The target is the PaaX-like central Cas2-like domain-containing protein, annotated as a transcriptional repressor, from the Parcubacteria group.

Target sequence: MLYRIDEIQLKKPTIWDKKWRLIMFDIPHNKKASRDALRAKLRQLDFYPLQKSVFVTPYPCEDEIDFIGSVFGVRSHILILSLPTFSEDGTWQNYFNLKKL

Starting nanobody (numbered sequentially along the chain): QVQLQESGGGLVAAGGSLRLSCAASGNISRINAMGWYRQAPGKERELVASILKTGLTIYADSVKGRFTISRDNAKNTVYLAMASLKPEDTAVYYCAAATFPDGVRYGGYRAVWDYWGQGTQVTVSS

Here is the predicted structure of the unmutated complex.
Amino acid sequence: MLYRIDEIQLKKPTIWDKKWRLIMFDIPHNKKASRDALRAKLRQLDFYPLQKSVFVTPYPCEDEIDFIGSVFGVRSHILILSLPTFSEDGTWQNYFNLKKL
Amino acid sequence: QVQLQESGGGLVAAGGSLRLSCAASGNISRINAMGWYRQAPGKERELVASILKTGLTIYADSVKGRFTISRDNAKNTVYLAMASLKPEDTAVYYCAAATFPDGVRYGGYRAVWDYWGQGTQVTVSS
């Protein structure tokens, strides 16, 4: 990722490191436009929605999320949590086509 | 400034049960996730279970079906109910909390578990 919000893309390594990244946010009501923009960008980048304020990806994304949060002015309202795989994550793996890798 | 206090560890026979507690105090308003990690001698610290402020729970495969994480919001306390304990569960168990970053933090995002308790020993005898 380099310089512009409209060109940002996640790197998608061919070998999955067996980690999930949860993107969680709690953006105050007075920043609703920024919250909606963040949610739309996460969908555009193919993050999977678990809840209104919780998204997941198998890909490394810390630098991209930091940039996105800075552009939308909500950096302090976003948290990334790294988790291992688990036996009931099949829906997530199917969405990201990880069983074909 | 978040303080985490674990309790409930001890010695228990295989097949037995134990409940760990982790009370959070201090500036707890920014906590969005809490969890339990464990570390056996000579091994890396590993996730056992986590619970988000939204209620979403995740369990390590090694404990799924035997352990239950839960939260009492009124007490700012997270519990780990441990059943069907095995000698392989012997470890120091650590409570952890993840908070939203402050707006003036230098650098990018980091590993998300910001606060840790001192740990409580669980020993499962065969």

All structures here are computed, and every statement about binding comes from a prediction of the interface rather than a measurement.

Should the binder carry R30K in CDR1 and L56Y in CDR2, its predicted affinity for the target will hold roughly steady. The binder's R30 only grazes target S76, and lysine keeps no stable contact. L56 lies lightly against target L50 and Q51, whereas the larger tyrosine rests on L50 and reaches W92. Elsewhere, binder I58 leaves target L83, and binder G107 loses its backbone hydrogen bond to target R75. These changes may offset one another, and the starting design remains the incumbent.

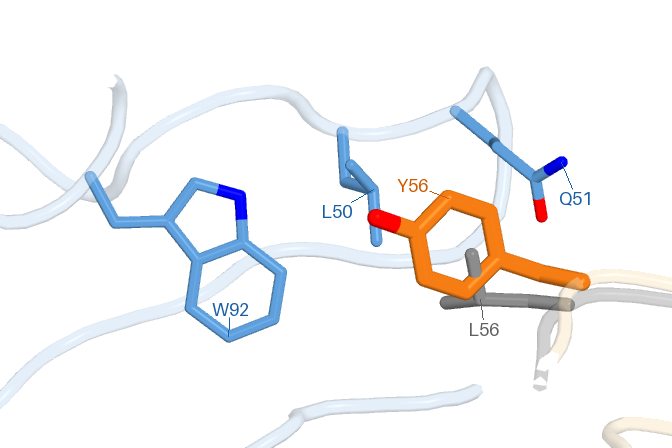
L56Y, with the old side chain in gray, the new one in orange, and target residues L50, Q51 and W92 in blue. Dashes in these pictures mark polar contacts in a single prediction; a bond that most other predictions lack is treated as absent in the text.

Introduced into the binder's CDR3, F100L gives a predicted affinity that is improved. Phenylalanine spans target F25, D26, H77, I78 and L79, while leucine retains only the H77 to L79 stretch. The hydrogen bond from binder G107 to target R75 also disappears. Leucine preserves a nonpolar contact with this partly hydrophobic patch, but the reduced contacts do not explain the gain. The mutant becomes the incumbent.

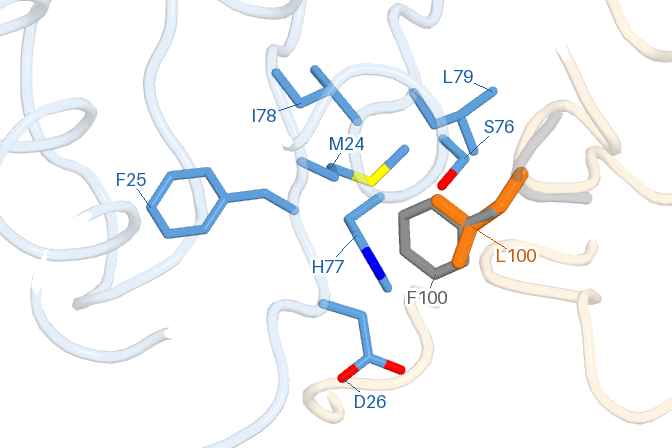
L100 replacing F100, beside target F25, D26, H77, I78 and L79.

Modelled binding strength for the mutant with L100R and Y109F, both in CDR3, seems lower than for the incumbent. Arginine keeps target H77 but gives up the hydrophobic I78 and L79. Phenylalanine retains most of the tyrosine's neighbors on the target, including I65, D66 and I80, but loses E62 and, lacking a hydroxyl, the hydrogen bond to the R75 backbone. Binder R30 and P101 also part from target S76. A charged side chain plausibly suits the I78 and L79 surface poorly, although the two mutations cannot be separated. Neither is kept.

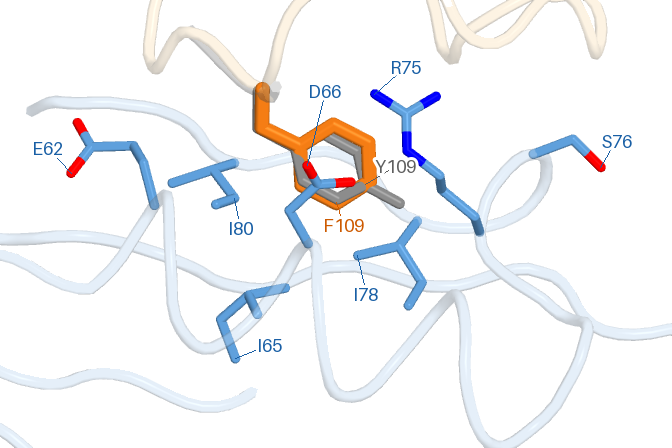
Y109F among target E62, I65, D66, R75, I78 and I80.

For N32G in CDR1, the computed result is that binding improves. Asparagine sits at the edge of target M24, D26 and L79, and glycine stays only marginally in touch with M24 and L79. The new contacts appear in CDR2, where binder T54 settles against target M24 and V54. Removing a polar side chain from beside hydrophobic residues may let the neighboring loop fit more closely. G32 joins L100 in the incumbent.

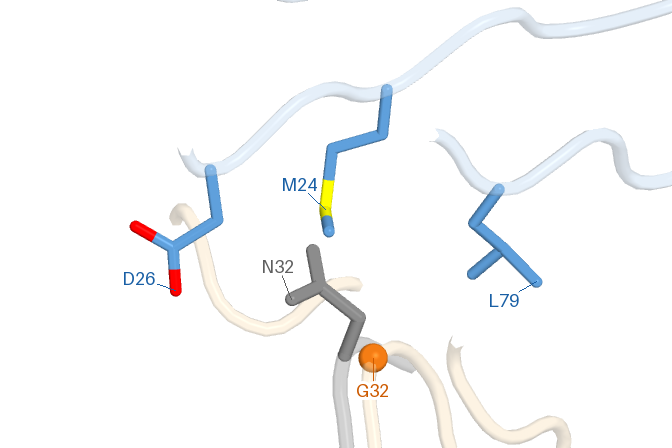
N32G next to target M24, D26 and L79.

According to the prediction, L56T makes the binder far worse at holding the target. The CDR2 leucine makes only slight contact with target L50, Q51 and V54, yet with threonine the complex cannot be modelled with confidence, so there are no new contacts to interpret. The shorter, more polar side chain may cover this strand surface less well than leucine or tyrosine. The incumbent keeps L56.

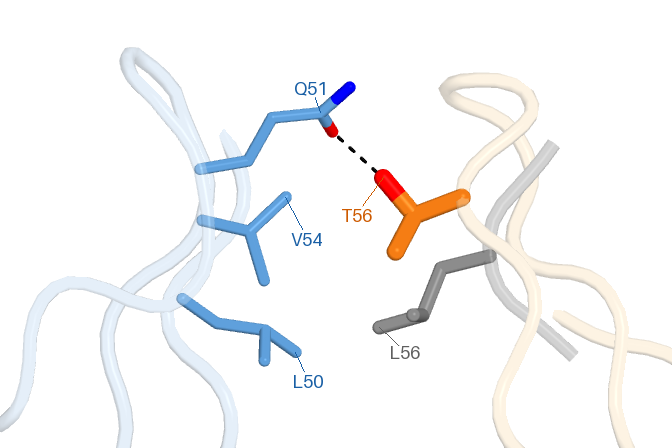
The L56T site, with target L50, Q51 and V54.

The CDR3 mutant with P101R and V112D, assessed against the target, shows a gain in predicted affinity. Proline rests against target S76, whereas arginine brushes along R75, S76, H77 and I78. Valine at 112 skims target I80, and aspartate skims both I80 and L81. Binder A98 loses its contact with target L79. These light contacts offer no clear explanation, and neither mutation can be credited alone, though replacing a proline may give the loop more freedom. Both enter the incumbent.

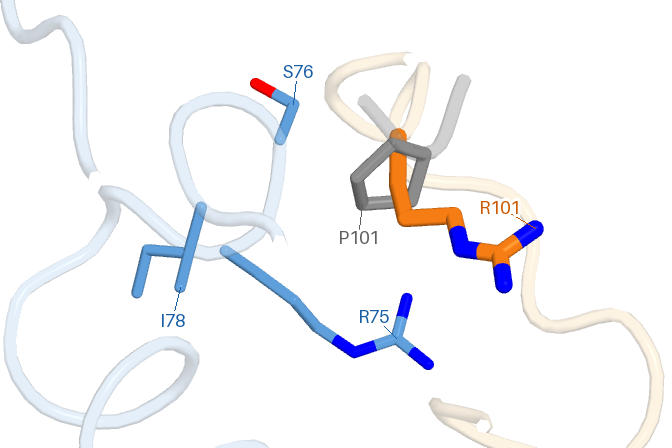
P101R alongside target R75, S76 and I78.

Should the binder carry L56N, its affinity for the target is expected to fall sharply. Leucine lies loosely among target L22, L50, Q51 and V54. Asparagine sits more firmly against L50 and Q51 and forms a hydrogen bond with Q51, but no longer approaches the hydrophobic L22 and V54. Taken with the threonine and tyrosine results, this suggests that nonpolar bulk matters more here than an added hydrogen bond. The mutation is discarded.

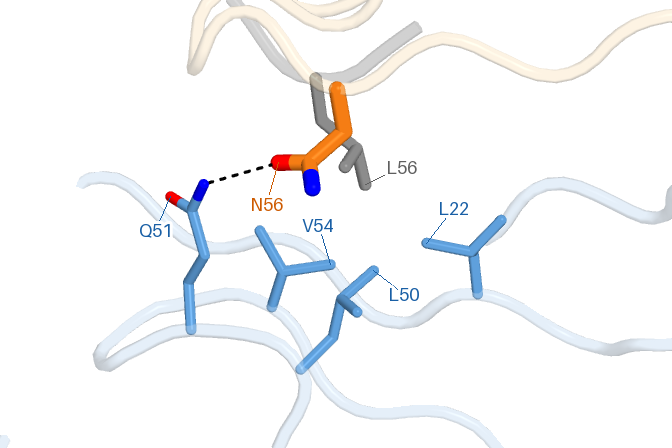
L56N with target L22, L50, Q51 and V54.

Introduced together, S50G in CDR2 and L100F and Y109D in CDR3 give a computed affinity that is improved. Glycine gives up the serine's faint contact with target L83. The restored phenylalanine extends the leucine's footprint on target H77, I78 and L79 to M24, F25 and D26. Aspartate at 109 abandons the tyrosine's site around target I65, D66, R75 and I80, including the backbone hydrogen bond, and only grazes S82.

Elsewhere, binder L56, I58 and A98 gain contacts with target Q51, L83 and L79, respectively, while binder L47 leaves target P84 and binder K53 leaves target M24. The pattern suggests a resettling of the loops. Because leucine was preferred at 100 earlier, the gain cannot simply be assigned to phenylalanine. All three mutations pass into the incumbent.

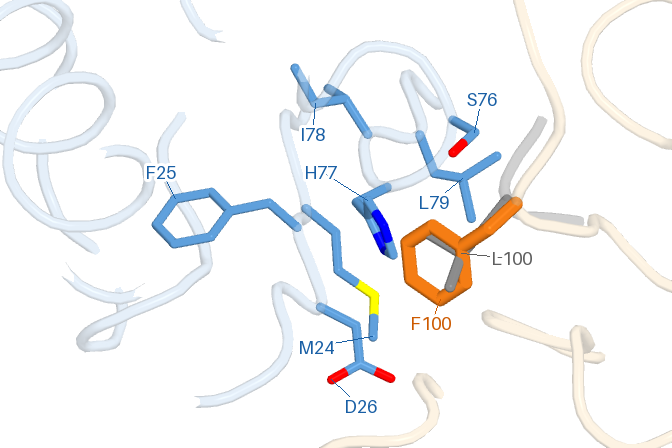
L100F against target M24, F25, D26, H77, I78 and L79.

Predicted binding strength for R30K on its own seems about level with the incumbent. The CDR1 arginine now donates a hydrogen bond to the backbone of target S76, and lysine keeps the positive charge but finds no lasting partner. That bond therefore appears dispensable. The incumbent retains R30.

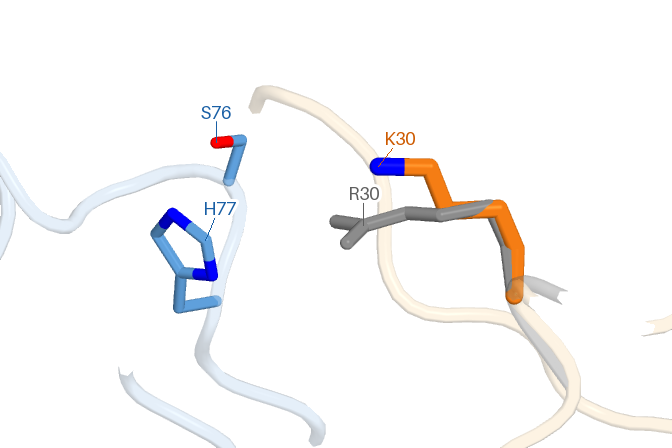
R30K near target S76 and H77.

For I58V in CDR2 with D102E and D112F in CDR3, the modelled result is that binding deteriorates. Valine preserves the isoleucine's contact with target L83. Glutamate at 102 keeps the negative charge, but lies against target S76 instead of forming the aspartate's salt bridge with R75. Phenylalanine at 112 spreads over target E62, I80, L81 and S82 at the cost of the aspartate's hydrogen bond to the S82 backbone. Binder L52 also leaves target L22. The added aromatic surface may not repay the two lost polar links, and the incumbent stands.

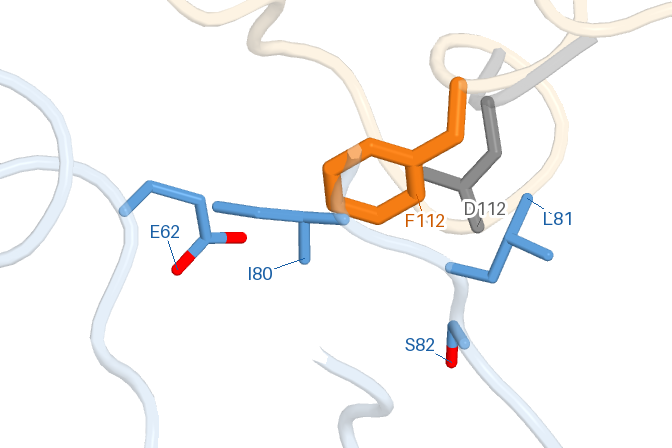
D112F beside target E62, I80, L81 and S82.

According to the prediction, G32N with L56T leaves the binder much less able to hold the target. In the incumbent, G32 lies just within reach of target M24 and L79, and L56 rests on target L50 and Q51. The mutant yields no reliable model of the complex. The result agrees with the earlier single mutants, which favored glycine at 32 and leucine at 56, and both residues stay.

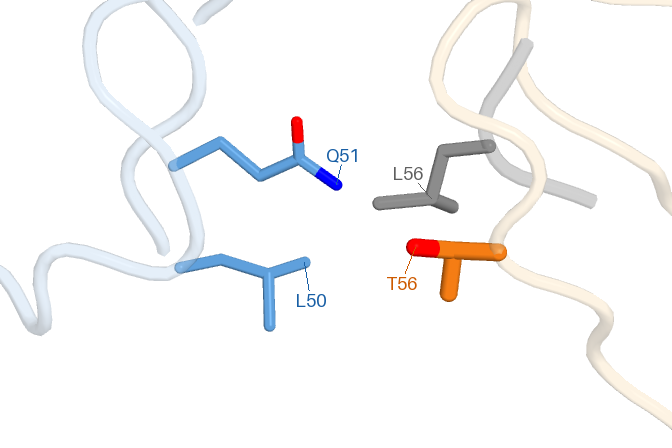
Position 56 in the L56T mutation, shown with target L50 and Q51.

The mutant with A33I in CDR1 and A98S in CDR3, assessed against the target, shows a loss in computed affinity. Isoleucine turns the alanine's slight contact with target L79 and L81 into close packing, and serine keeps the contact with L79 while placing a hydroxyl beside it. Binder L47 and K64 gain contacts with target P84 and E88. However, binder L56 leaves target Q51, binder V104 leaves target E62 and D66, and binder D109 comes close to the similarly charged target E62. Extra bulk against the strand may displace CDR3. Both alanines are retained.

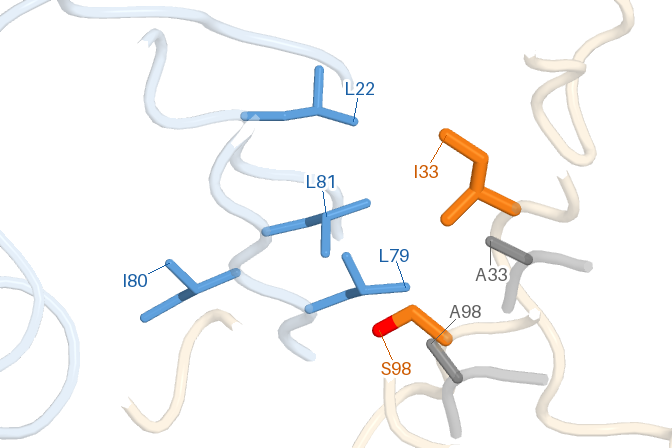
A98S and A33I with target L22, L79, I80 and L81.

Should the binder carry R30T and L56Q, its modelled affinity for the target will drop steeply. Threonine loses the arginine's hydrogen bond to the target S76 backbone, and glutamine makes only glancing contact with target L50 and Q51, where leucine sits snugly. Binder Y106 also loses its packing against target D63. Since R30K shed the same hydrogen bond with little effect, the polar residue at 56 is the likelier cause, though it is not isolated here. The incumbent is unchanged.

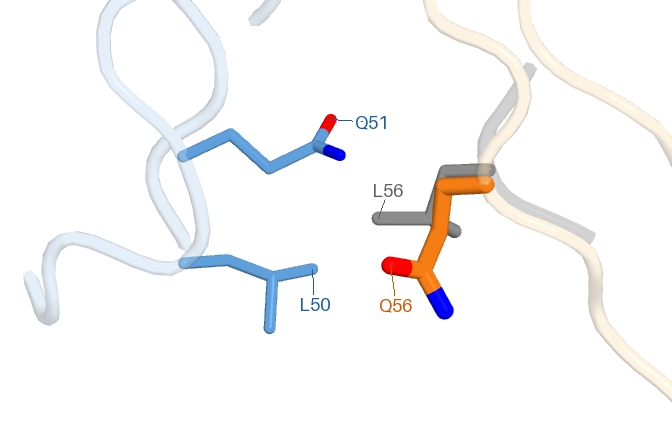
L56Q next to target L50 and Q51.

Introduced into the binder, A33S and D102S give a predicted affinity that is severely compromised. Serine at 33 is as marginal against target L79 and L81 as alanine. Serine at 102 cannot replace the salt bridge with target R75 and merely brushes S76. Binder V104 loses target E62, D66 and I80, while the framework residues L47 and K64 gain target P84 and E88. The salt bridge may help position the adjoining stretch of CDR3 against the target's helix. Neither mutation is carried forward.

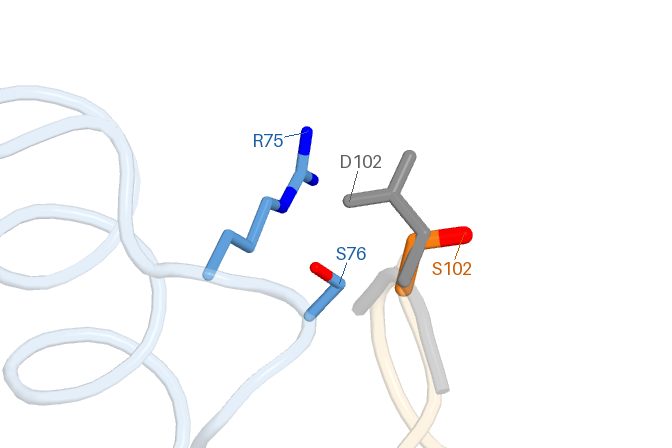
D102S near target R75 and S76.

Computed binding strength for the R30Y mutant seems lower than for the incumbent. Tyrosine makes no persistent contact in place of the hydrogen bond to the target S76 backbone. Unlike the lysine mutant, this one also loses the salt bridge from binder D102 to target R75, along with the packing and hydrogen bond from binder Y106 to target D63. A flexible, positively charged residue at 30 may therefore matter mainly by supporting the arrangement of CDR3. R30 stays.

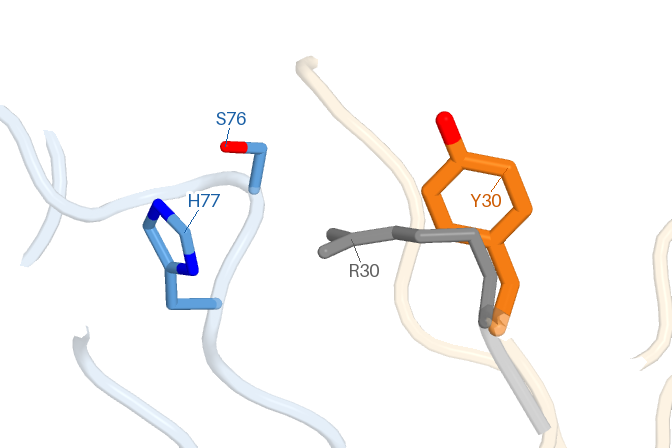
R30Y beside target S76 and H77.

For G32Q, D102G and Y106Q together, the forecast is that binding deteriorates greatly. Glutamine at 32 makes firmer contact with target M24 than glycine does. In CDR3, glycine at 102 removes the salt bridge with target R75, and glutamine at 106 loses the tyrosine's packing against target E62 and D63 and its hydrogen bond to D63. Binder R30, F100 and V104 also lose target S76, M24 and E62, respectively, although binder L47 gains target P84. Removing two CDR3 attachments at once probably contributes, but the shares are unresolved. The incumbent holds.

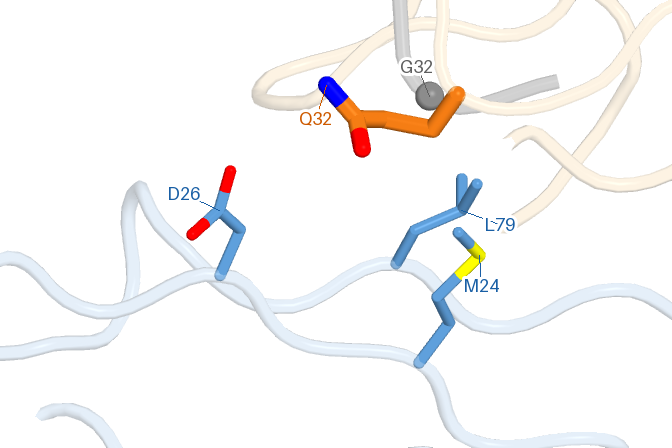
G32Q with target M24, D26 and L79.

According to the prediction, combining K53Y, L56T and D102T makes the binder worse at holding the target. Tyrosine at 53 trades the lysine's salt bridge with target D26 for packing against that residue and hydrogen bonds to target S53 and the F25 backbone. Threonine at 56 exchanges packing on target L50 and Q51 for a hydrogen bond to Q51. Threonine at 102 loses the bridge to target R75 and only skims S76.

Binder L47 and T54 gain target P84 and Q51, but binder V104 again leaves target E62, D66 and I80. The decline is milder than in the other L56T mutants, so the tyrosine may partly compensate, although it is never tested alone. The mutant is set aside.

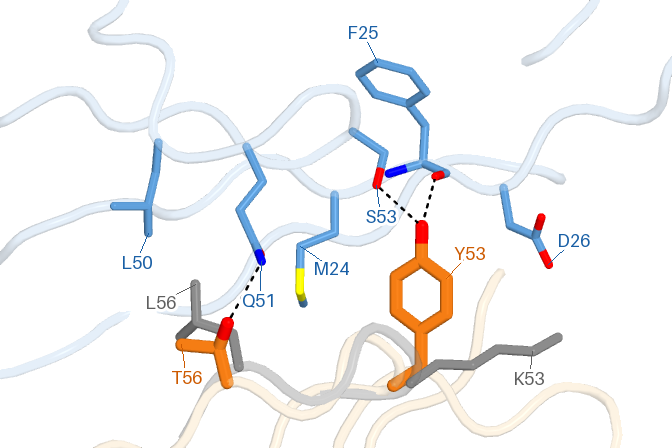
K53Y and L56T among target F25, D26, L50, Q51 and S53.

The CDR3 mutant with A98P, R101N and R105H, assessed against the target, shows a large loss in predicted affinity. Proline adds target L81 to the alanine's contact with L79. Asparagine at 101 stays loosely near target R75 and S76 but no longer reaches I78, and histidine at 105 moves from the arginine's place near target E62 to the fringe of I78, L79 and I80. The salt bridge from binder D102 to target R75 is lost, as are the links from binder V104 to target E62 and binder Y106 to target D63. Constraining the backbone and removing two positive charges may reshape the loop. None of the three is adopted.

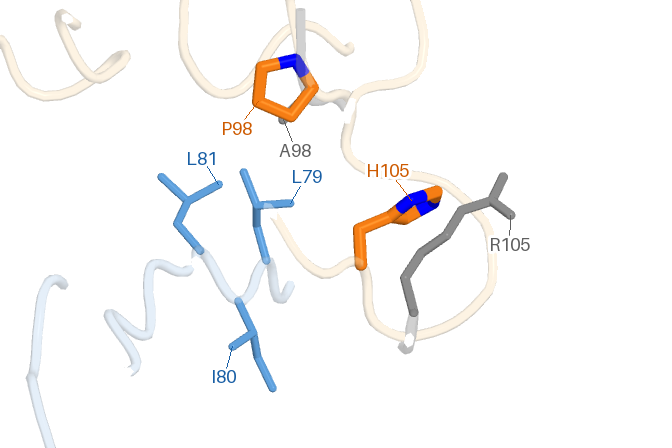
A98P and R105H beside target L79, I80 and L81.

The best design overall is the incumbent established by S50G, L100F and Y109D. It differs from the start by N32G, S50G, P101R, Y109D and V112D, with position 100 back at phenylalanine. Its predicted binding is far better than that of the starting nanobody, and its interface is modelled with confidence.

Final sequence: QVQLQESGGGLVAAGGSLRLSCAASGNISRIGAMGWYRQAPGKERELVAGILKTGLTIYADSVKGRFTISRDNAKNTVYLAMASLKPEDTAVYYCAAATFRDGVRYGGDRADWDYWGQGTQVTVSS

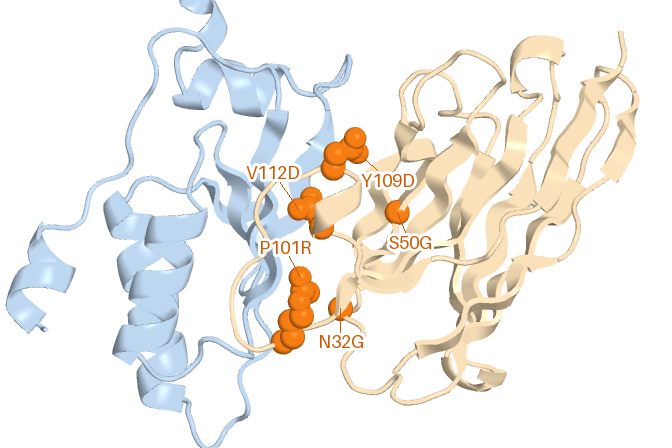
The final complex, with the target in pale blue, the binder in pale orange, and side chains that differ from the start as orange spheres.

Against this target, the predictions favor nonpolar coverage of the exposed strands. Binder L52 covers target L22, M24 and V54, binder I58 meets target L83, and binder A98, F100 and W113 lie along target L79 and L81. Position 100 is best kept hydrophobic, with the choice of leucine or phenylalanine apparently depending on the rest of the design. Position 56, over target L50 and Q51, favors leucine and appears to tolerate tyrosine. Small residues are favored nearby, with glycine at 32 and, on evidence from combined mutations only, alanine at 33 and 98.

Around this core, the predictions favor well-placed polar partners. In CDR3, D102 pairs with target R75, D112 bonds to the target S82 backbone, and V104 and Y106 hold the acidic helix at target E62, D63 and D66. In CDR2, K53 pairs with target D26 and T54 bonds to target Q51, while the framework's D61 and K64 engage target F86, S87 and E88. Several of these residues are never varied, so their support is structural only. Position 30 accepts arginine or lysine.

The predictions argue against threonine, asparagine or glutamine at 56 and tyrosine at 30. They also disfavor every mutant that replaces D102, even with glutamate, although that change is never made alone. A new local contact is not enough to raise predicted affinity, particularly when CDR3 loses its hold on target R75 or the helix.